A tryptophan on a short, hydrophobic stretch of helix marked the binding site on this target, a polyketide cyclase from Saccharibacillus. Further aromatic residues and a neighbouring strand completed the surface. Every structure and effect described here was predicted, and none rests on a binding measurement.

Target sequence: MNGYRFVSDWMLETSAEALWRLIEEPEQADWWRGCCIRKIKSGPSGDGIGDEYLTVIRSRMLYKLAFTARIVEKRSPNLIELRADGHLEGSGRLEFEQVGDCTRVRYTWEVRTKKRWMNLWAPFFRPAFVWNHNRVMADCIEGLTRRLGVRLVQPGMAE

Starting minibinder, 70 residues: SAMEYLRILASAIFKLGELAEKGKVDEKVVKEDVKNVEKIKKKIRAGEDASKDLKEAIARIQKIVDEANQ

The predicted pose of the binder on its target:
């Protein structure tokens, strides 16, 4: 009852490379309202794999979630995978697919809450957590489109 | 609005849980507050006005949090 799987799927009028340049160095994520990311460890090979980031999400529900994101796969400009540990434990997979003049962005976030008190509150906390996730992702895409100066093409409307 | 009370309640619950994990609040107190909030949820699902109940739950939890931080 403490596991969640979220999929965000967007189409942006930009190239995969432009998105990659913005996303690959996330410490400058001032475009993402309510999210603070700081690099705390560099991986051994200099290719980004093994890099660790402290991520703090300042919820619109007035609570903070903090976790370490460790990069486990990075294939420019199409794929980043991460493992999360902290208030949330699990994995994230960010995929960019160039489609003509647009890029399809898919983010899969599969996590669980590990702390006992969060699980005791699950009947209440789960709906609030889902709502907060959706708001955070909406803030993300709004920040991305503003920072890049591009249009979001709504799924279904583009096709 | 009901959304505003729910936001404040979620924040209070998060603070209470973090304090309990640090040993500053007895986990039994957390469990009692969970039961109270579940009763409020049932009242809301039944279509009843729970604004007063929400305010009281927020106030109770905030008082516990404030006392634990002293």
């Amino acid at each position: 009852m403490n596991g969640y799987r979220f999929v965000s799927d967007w189409m942006l009028e930009t190239s995969a490379e432009a998105l990659w340049r913005l996303i690959e160095e996330p410490e400058q994520a001032d475009w993402w309202r309510g999210c603070c990311i700081r690099k705390i460890k560099s991986g051994p090979s200099g290719d980004g794999i093994g890099d660790e980031y402290l991520t703090v999400i300042r919820s619109r529900m007035l609570y903070k979630l903090a976790f370490t994101a460790r990069i486990v796969e990075k294939r420019s400009p199409n794929l980043i995978e991460l493992r999360a540990d902290g208030h949330l434990e699990g994995s994230g997979r960010l995929e960019f697919e160039q489609v003509g003049d647009c890029t399809r962005v898919r983010y899969t976030w599969e996590v669980r809450t590990k702390k006992r008190w969060m699980n005791l509150w699950a009947p209440f906390f789960r709906p609030a957590f889902v709502w907060n996730h959706n708001r955070v992702m909406a803030d993300c895409i709004e920040g991305l489109t503003r920072r890049l100066g591009v249009r979001l093409v709504q799924p279904g409307m583009a096709e | 609005s009901a959304m505003e009370y729910l936001r404040i309640l979620a924040s209070a619950i998060f603070k209470l849980g973090e304090l309990a994990e640090k040993g500053k609040v007895d986990e039994k107190v957390v469990k009692e507050d969970v039961k109270n909030v579940e009763k409020i949820k049932k009242k809301i699902r039944a279509g009843e006005d729970a604004s007063k109940d929400l305010k009281e739950a927020i106030a109770r939890i905030q008082k516990i949090v404030d006392e634990a931080n002293q």

The binder met the site with two helices. On the first, R7, A10 and S11 lay along target residues R60 to Y63, I13 rested on the target's W121 and F124, and F14 sat among its Y63, L65, H87 and W117. On the second, V30, D33, V34 and V37 gathered around target W121. Each variant was made from the best design so far, called the reference, and compared with it.

The binder changes L9->E and V34->Y together gave lower predicted affinity. L9 had rested on target F124 and V34 on target W121. The variant could not be placed reliably, so any explanation was an inference: a carboxylate would suit the phenyl ring poorly, and a tyrosine might crowd the tryptophan. The starting design remained the reference.

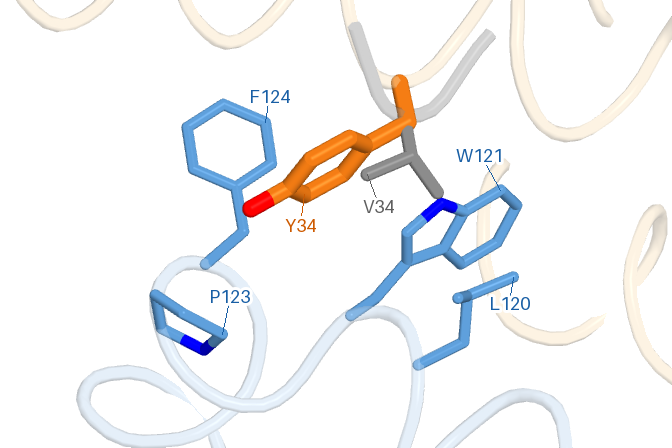
Binder change V34->Y near target L120, W121, P123 and F124, with the old side chain in gray, the new one in orange and target residues in blue. The close-ups each come from a single predicted structure, whose polar contacts are dashed; the text counts only contacts that most of the models share.

With R7->K and A10->S, predicted affinity was much higher. Binder R7 had hydrogen-bonded to the backbone of target R60, whereas K7 lay against target M61 and L62. S10 kept alanine's contact with M61 but not those with target Y63 and F124, and binder F14 now reached target F125. The first helix may have settled better, though neither change could be credited alone. Both were carried forward.

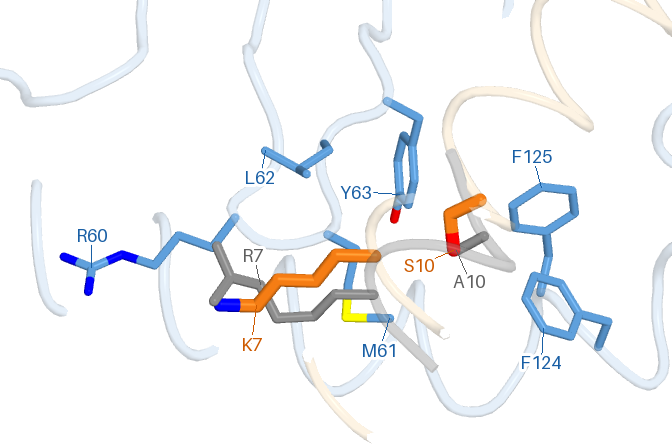
A10->S and R7->K beside target R60 to Y63, F124 and F125.

Combining F14->Y with E27->A was predicted to be strongly deleterious, and the pair was dropped. Binder F14 had occupied a largely hydrophobic pocket, while E27 on the second helix had formed a salt bridge with target R116. No dependable binding mode emerged. Burying a hydroxyl, removing the charge pair or both could have been responsible.

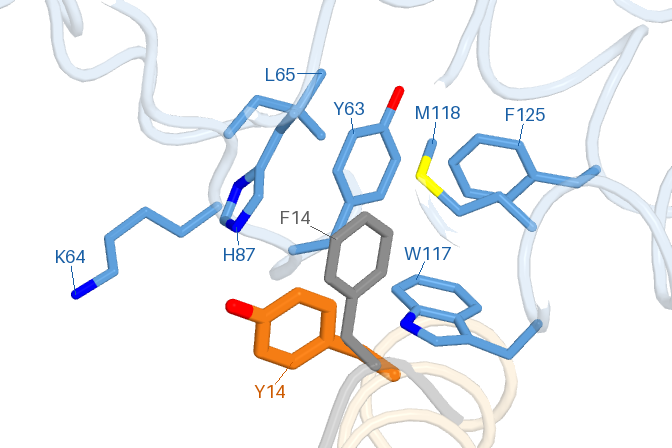
F14->Y among target Y63, L65, H87, W117 and F125.

The variant carrying K7->E and S10->N had much lower predicted affinity. Both binder positions had touched target M61, but their new contacts were too uncertain to read. Glutamate offers less hydrocarbon than lysine to lay against a methionine, and asparagine needs more room than serine, so either might have unsettled the helix.

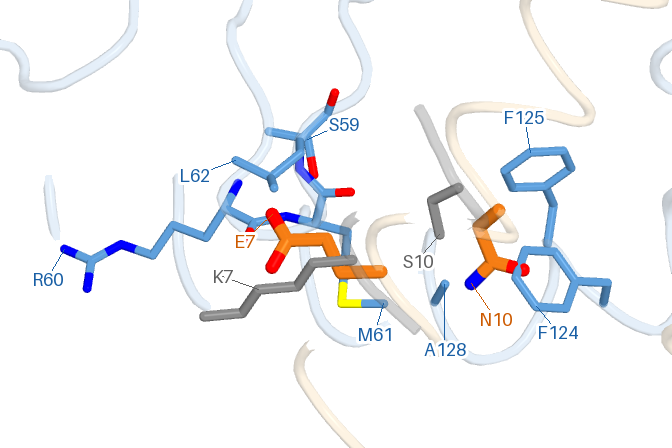
K7->E and S10->N laid onto the reference pose, near target R60, M61, L62 and F124.

Together, L6->I and K7->W were predicted to be very harmful. Binder position 6 stayed marginal, but W7 hydrogen-bonded to target S59 and reached target A128, F129, W131 and N132 in a shifted pose. Meanwhile binder I13 lost target W121 and F124, and binder F14 lost target Y63. The tryptophan's new contacts apparently did not repay the loss of central ones.

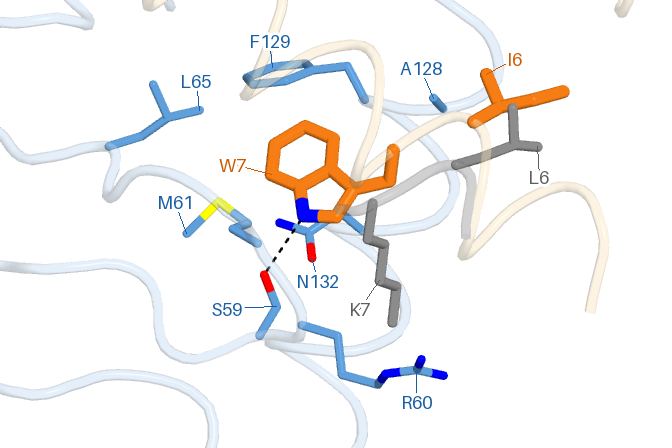
K7->W and L6->I near target S59, M61, A128 and F129, with the old binder laid onto the new pose.

Pairing K7->L with E38->W left predicted affinity far lower. Binder K7 had lain across target M61 and L62, while E38 had only grazed target P123. Leucine would seem compatible with that nonpolar patch, and without a trustworthy model of the complex the contacts did not explain the loss.

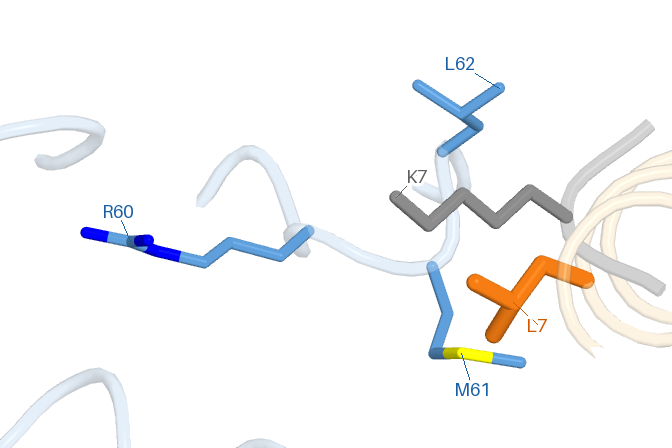
K7->L laid onto the reference pose, beside target R60, M61 and L62.

On its own, G17->Y was predicted to be severely deleterious. This first-helix glycine had come close enough to target W117 for a hydrogen bond through the binder's backbone. The variant found no convincing placement, probably because such a close approach left no space for an aromatic side chain.

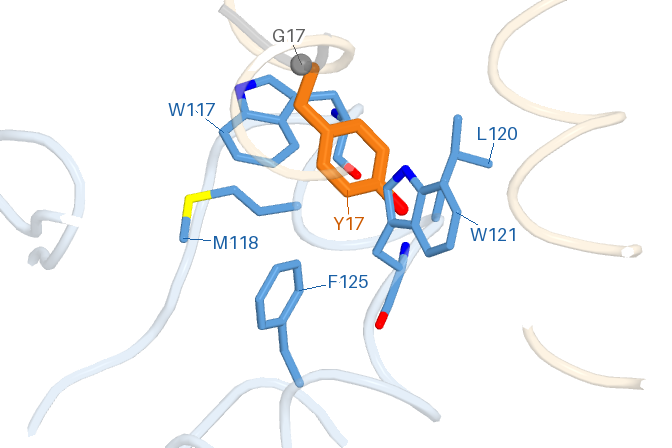
G17->Y laid onto the reference pose, among target W117, M118, L120 and W121.

The single change F14->W gave higher predicted affinity. Binder W14 kept the phenylalanine's contacts with target Y63, L65, H87, W117 and F125 and added K64, M118 and F129, suggesting that the larger ring filled the pocket more completely. Hydrogen bonds also rearranged: binder S10 gained one to the target M61 backbone and binder E21 one to W117, while those from binder G17 to W117 and binder E18 to H87 disappeared. This variant became the reference.

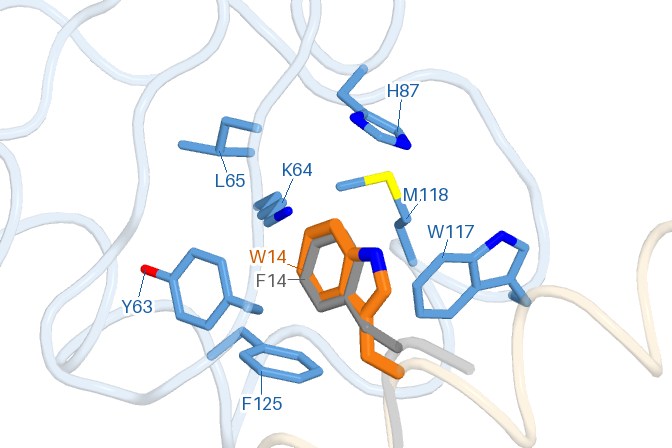
F14->W among target Y63, K64, L65, H87, W117, M118 and F125.

For I13->V with W14->Y, predicted affinity was much lower. Binder Y14 retained only target Y63, K64 and W117, giving up the rest of the pocket. Binder V13 exchanged target F124 for W117, and binder E21 lost its hold on target W117. A less well filled pocket was a plausible cause, although the shorter residue at 13 may have contributed.

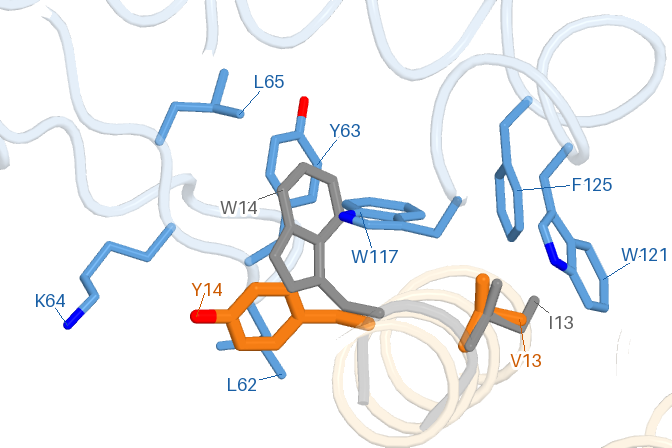
W14->Y and I13->V with target Y63, K64, L65, W117, W121 and F125.

Introducing I13->F alone was predicted to be very harmful. The binder's isoleucine had fitted between target W121, F124 and F125, but phenylalanine touched only W121. Binder S10, W14 and V37 also lost contacts with this aromatic cluster, as though the rigid ring had propped the surfaces apart.

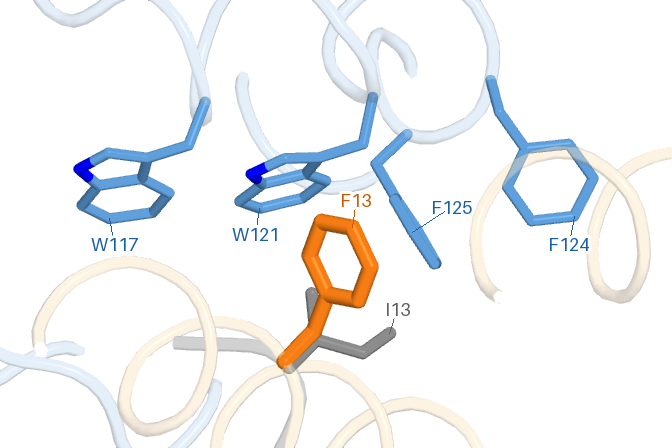
I13->F beside target W117, W121, F124 and F125.

The changes I8->Q and V30->Q were predicted to be beneficial. Binder position 8 only brushed target L62, before and after. On the second helix, V30 had made a nonpolar contact with target W121, whereas Q30 hydrogen-bonded to it and lay against target L120. Glutamine can pack with its methylenes while its amide bonds to an indole, making Q30 the likelier contributor, though it was not tested alone. Both changes entered the reference.

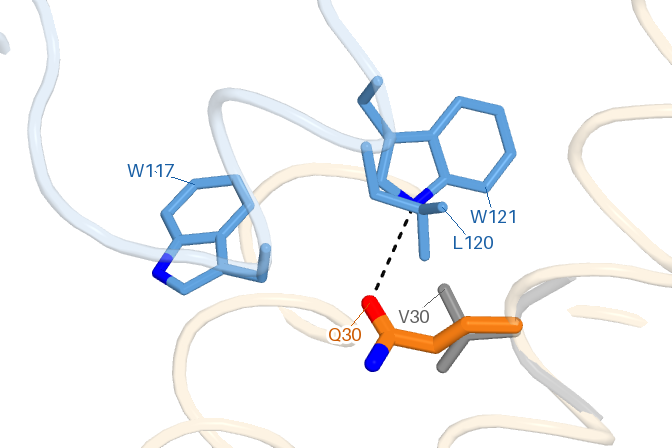
V30->Q next to target W117, L120 and W121.

After I13->M, predicted affinity was far lower. The binder's methionine touched the same target residues as isoleucine, W121, F124 and F125, so the contacts offered no explanation. Isoleucine's compact, branched shape may have suited the cleft better than a flexible chain.

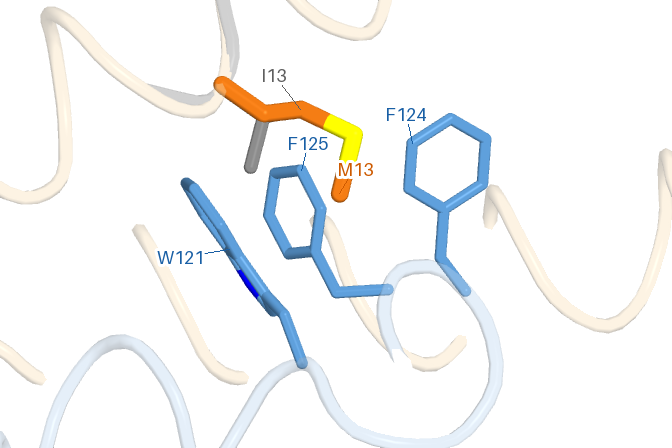
I13->M against target W121, F124 and F125.

Restoring two starting residues through S10->A and W14->F was predicted to be harmful. Binder A10 kept target F124 but lost target M61, including the hydrogen bond to its backbone. Binder F14 no longer reached target M118 or F129. This agreed with the earlier advantage of tryptophan, but left the serine's own share unresolved.

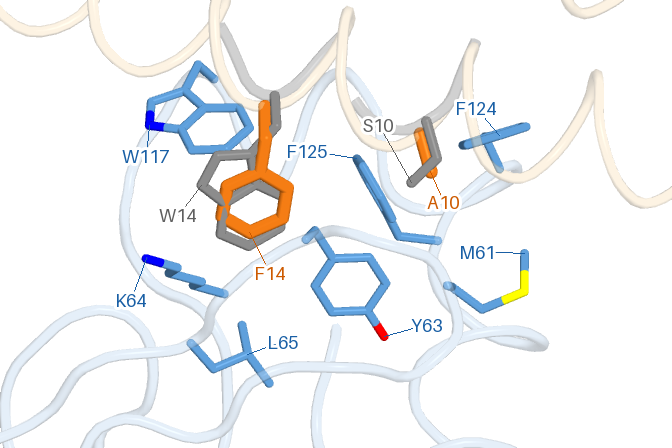
W14->F and S10->A with target M61, Y63, L65, W117, F124 and F125.

A variant with L9->V and I13->W showed much lower predicted affinity. Binder L9 had leaned on target F124, next to the cleft holding I13, and the altered binder had no well-defined position on the target. Excess bulk at 13 would fit the phenylalanine result, though valine's shorter reach and weaker helix preference could also have mattered.

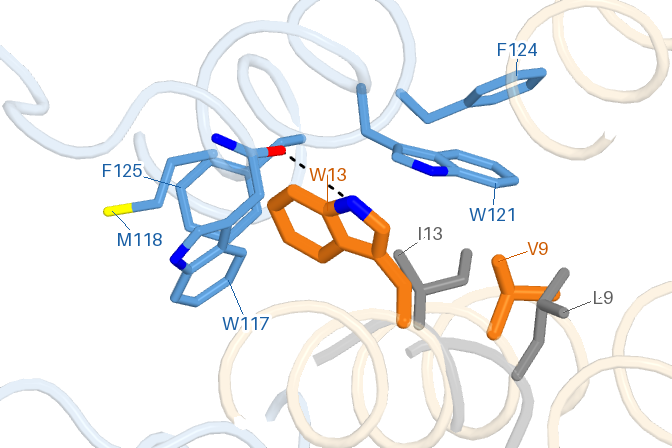
I13->W and L9->V near target W117, W121, F124 and F125.

Making Q30->L and V34->Y was predicted to be strongly deleterious. Binder L30 lost the hydrogen bond to target W121 and scarcely met the surface, while Y34 kept W121 but lost target L120. The salt bridge from binder E21 to target K115 and the hydrogen bond from binder K41 to target P123 also went, although binder E18 gained a bond to target W117. Both variants containing Y34 had thus fared poorly, but neither isolated it.

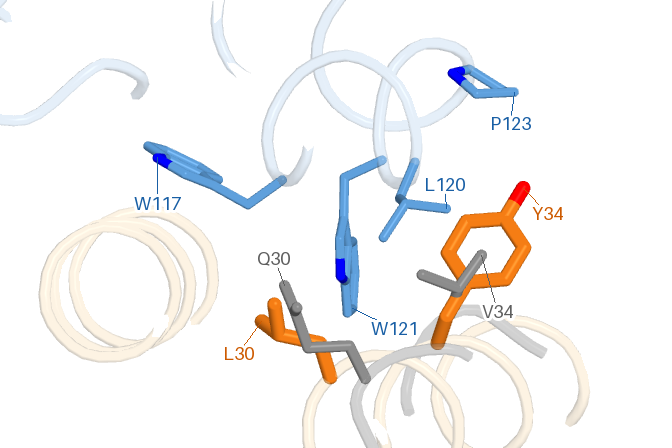
Q30->L and V34->Y around target W117, L120, W121 and P123.

The change K31->F was predicted to be neutral. Binder K31 had touched target L120 while sitting near the like charge of target R116. Phenylalanine kept the L120 contact and removed that repulsion, but binder E27 stopped packing against R116. These effects may have been small or offsetting, and the reference kept K31.

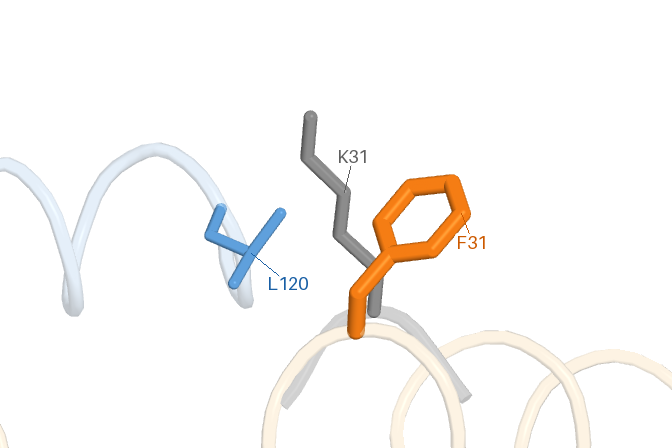
K31->F beside target L120.

Predicted affinity with V37->S was much lower. Binder V37 had bridged target W121 and F124 from the second helix, and no reliable complex was obtained without it. A small polar serine probably could not replace the hydrophobic cover that valine gave those rings.

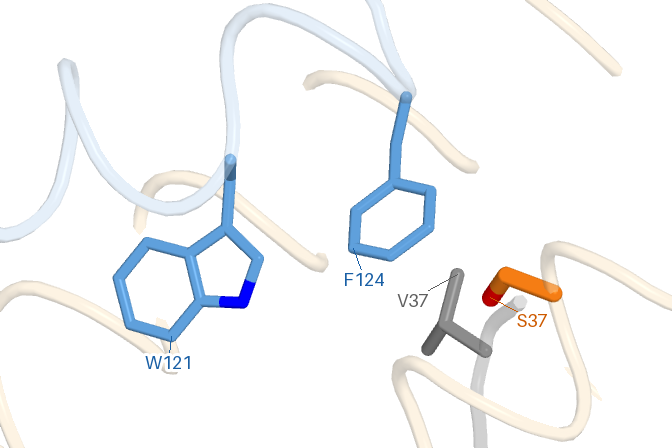
V37->S near target W121 and F124.

At the next position, E38->V was predicted to be harmless, with no clear benefit. Both binder side chains merely skimmed target P123, which suggested a peripheral site. New contacts from binder L16 to target W121 and from binder K41 to target F124 made no evident difference, and E38 was retained.

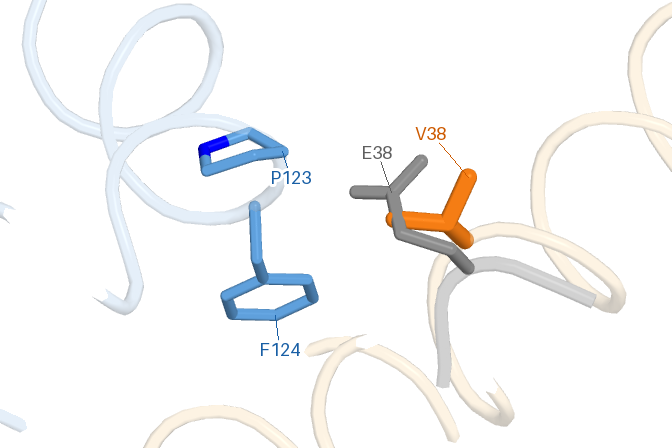
E38->V near target P123 and F124.

The combination of Q8->I and S10->W gave far lower predicted affinity and was not kept. Binder position 8 remained at the fringe of target L62. Binder W10 still touched target M61 and F124 and reached A128, but lost serine's hydrogen bond to the M61 backbone. That loss or the added bulk may have been costly, although the change at 8 could not be excluded.

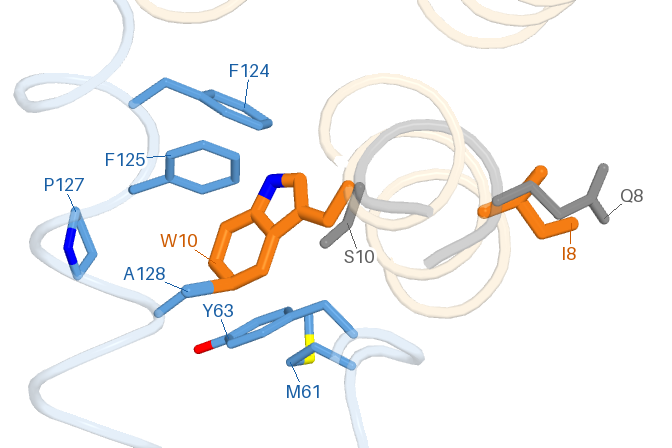
S10->W and Q8->I with target M61, Y63, F124, F125 and A128.

The best design overall carried R7->K, I8->Q, A10->S, F14->W and V30->Q. Its predicted affinity was much higher than that of the start, and its interface was modelled with confidence.

Final sequence: SAMEYLKQLSSAIWKLGELAEKGKVDEKVQKEDVKNVEKIKKKIRAGEDASKDLKEAIARIQKIVDEANQ

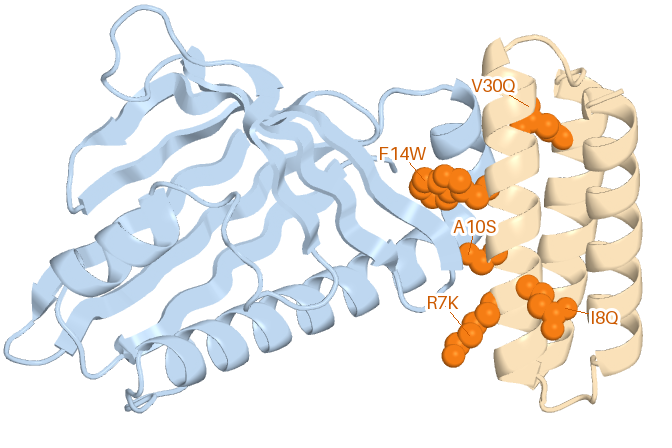
The whole final complex, with the target in pale blue, the binder in pale orange and side chains that differ from the start as orange spheres.

The predictions favored a binder closely fitted to the target's aromatic residues, with the clearest evidence coming from single changes. Binder position 14 did best with tryptophan, filling the pocket between target Y63, L65, W117, M118 and F129. Position 13 favored isoleucine against target W121, F124 and F125, where neither methionine nor phenylalanine could substitute. Glycine at 17 allowed a close approach to target W117, and its backbone hydrogen bond was present again in the final model. Position 37 favored nonpolar valine over serine.

Paired changes more tentatively supported binder K7 along target M61 and L62, a small hydrogen-bonding serine at 10, and glutamine at 30 with compact valine at 34 around target L120 and W121. Binder positions 31 and 38 each tolerated a hydrophobic replacement without gain. The predictions argued against aromatic bulk at binder positions 13 and 17 and, less certainly, against larger residues at 10, tryptophan at 7 and tyrosine at 14 or 34. Even on this hydrophobic site, a larger ring was predicted to help only at position 14, where the target appeared to have room for it.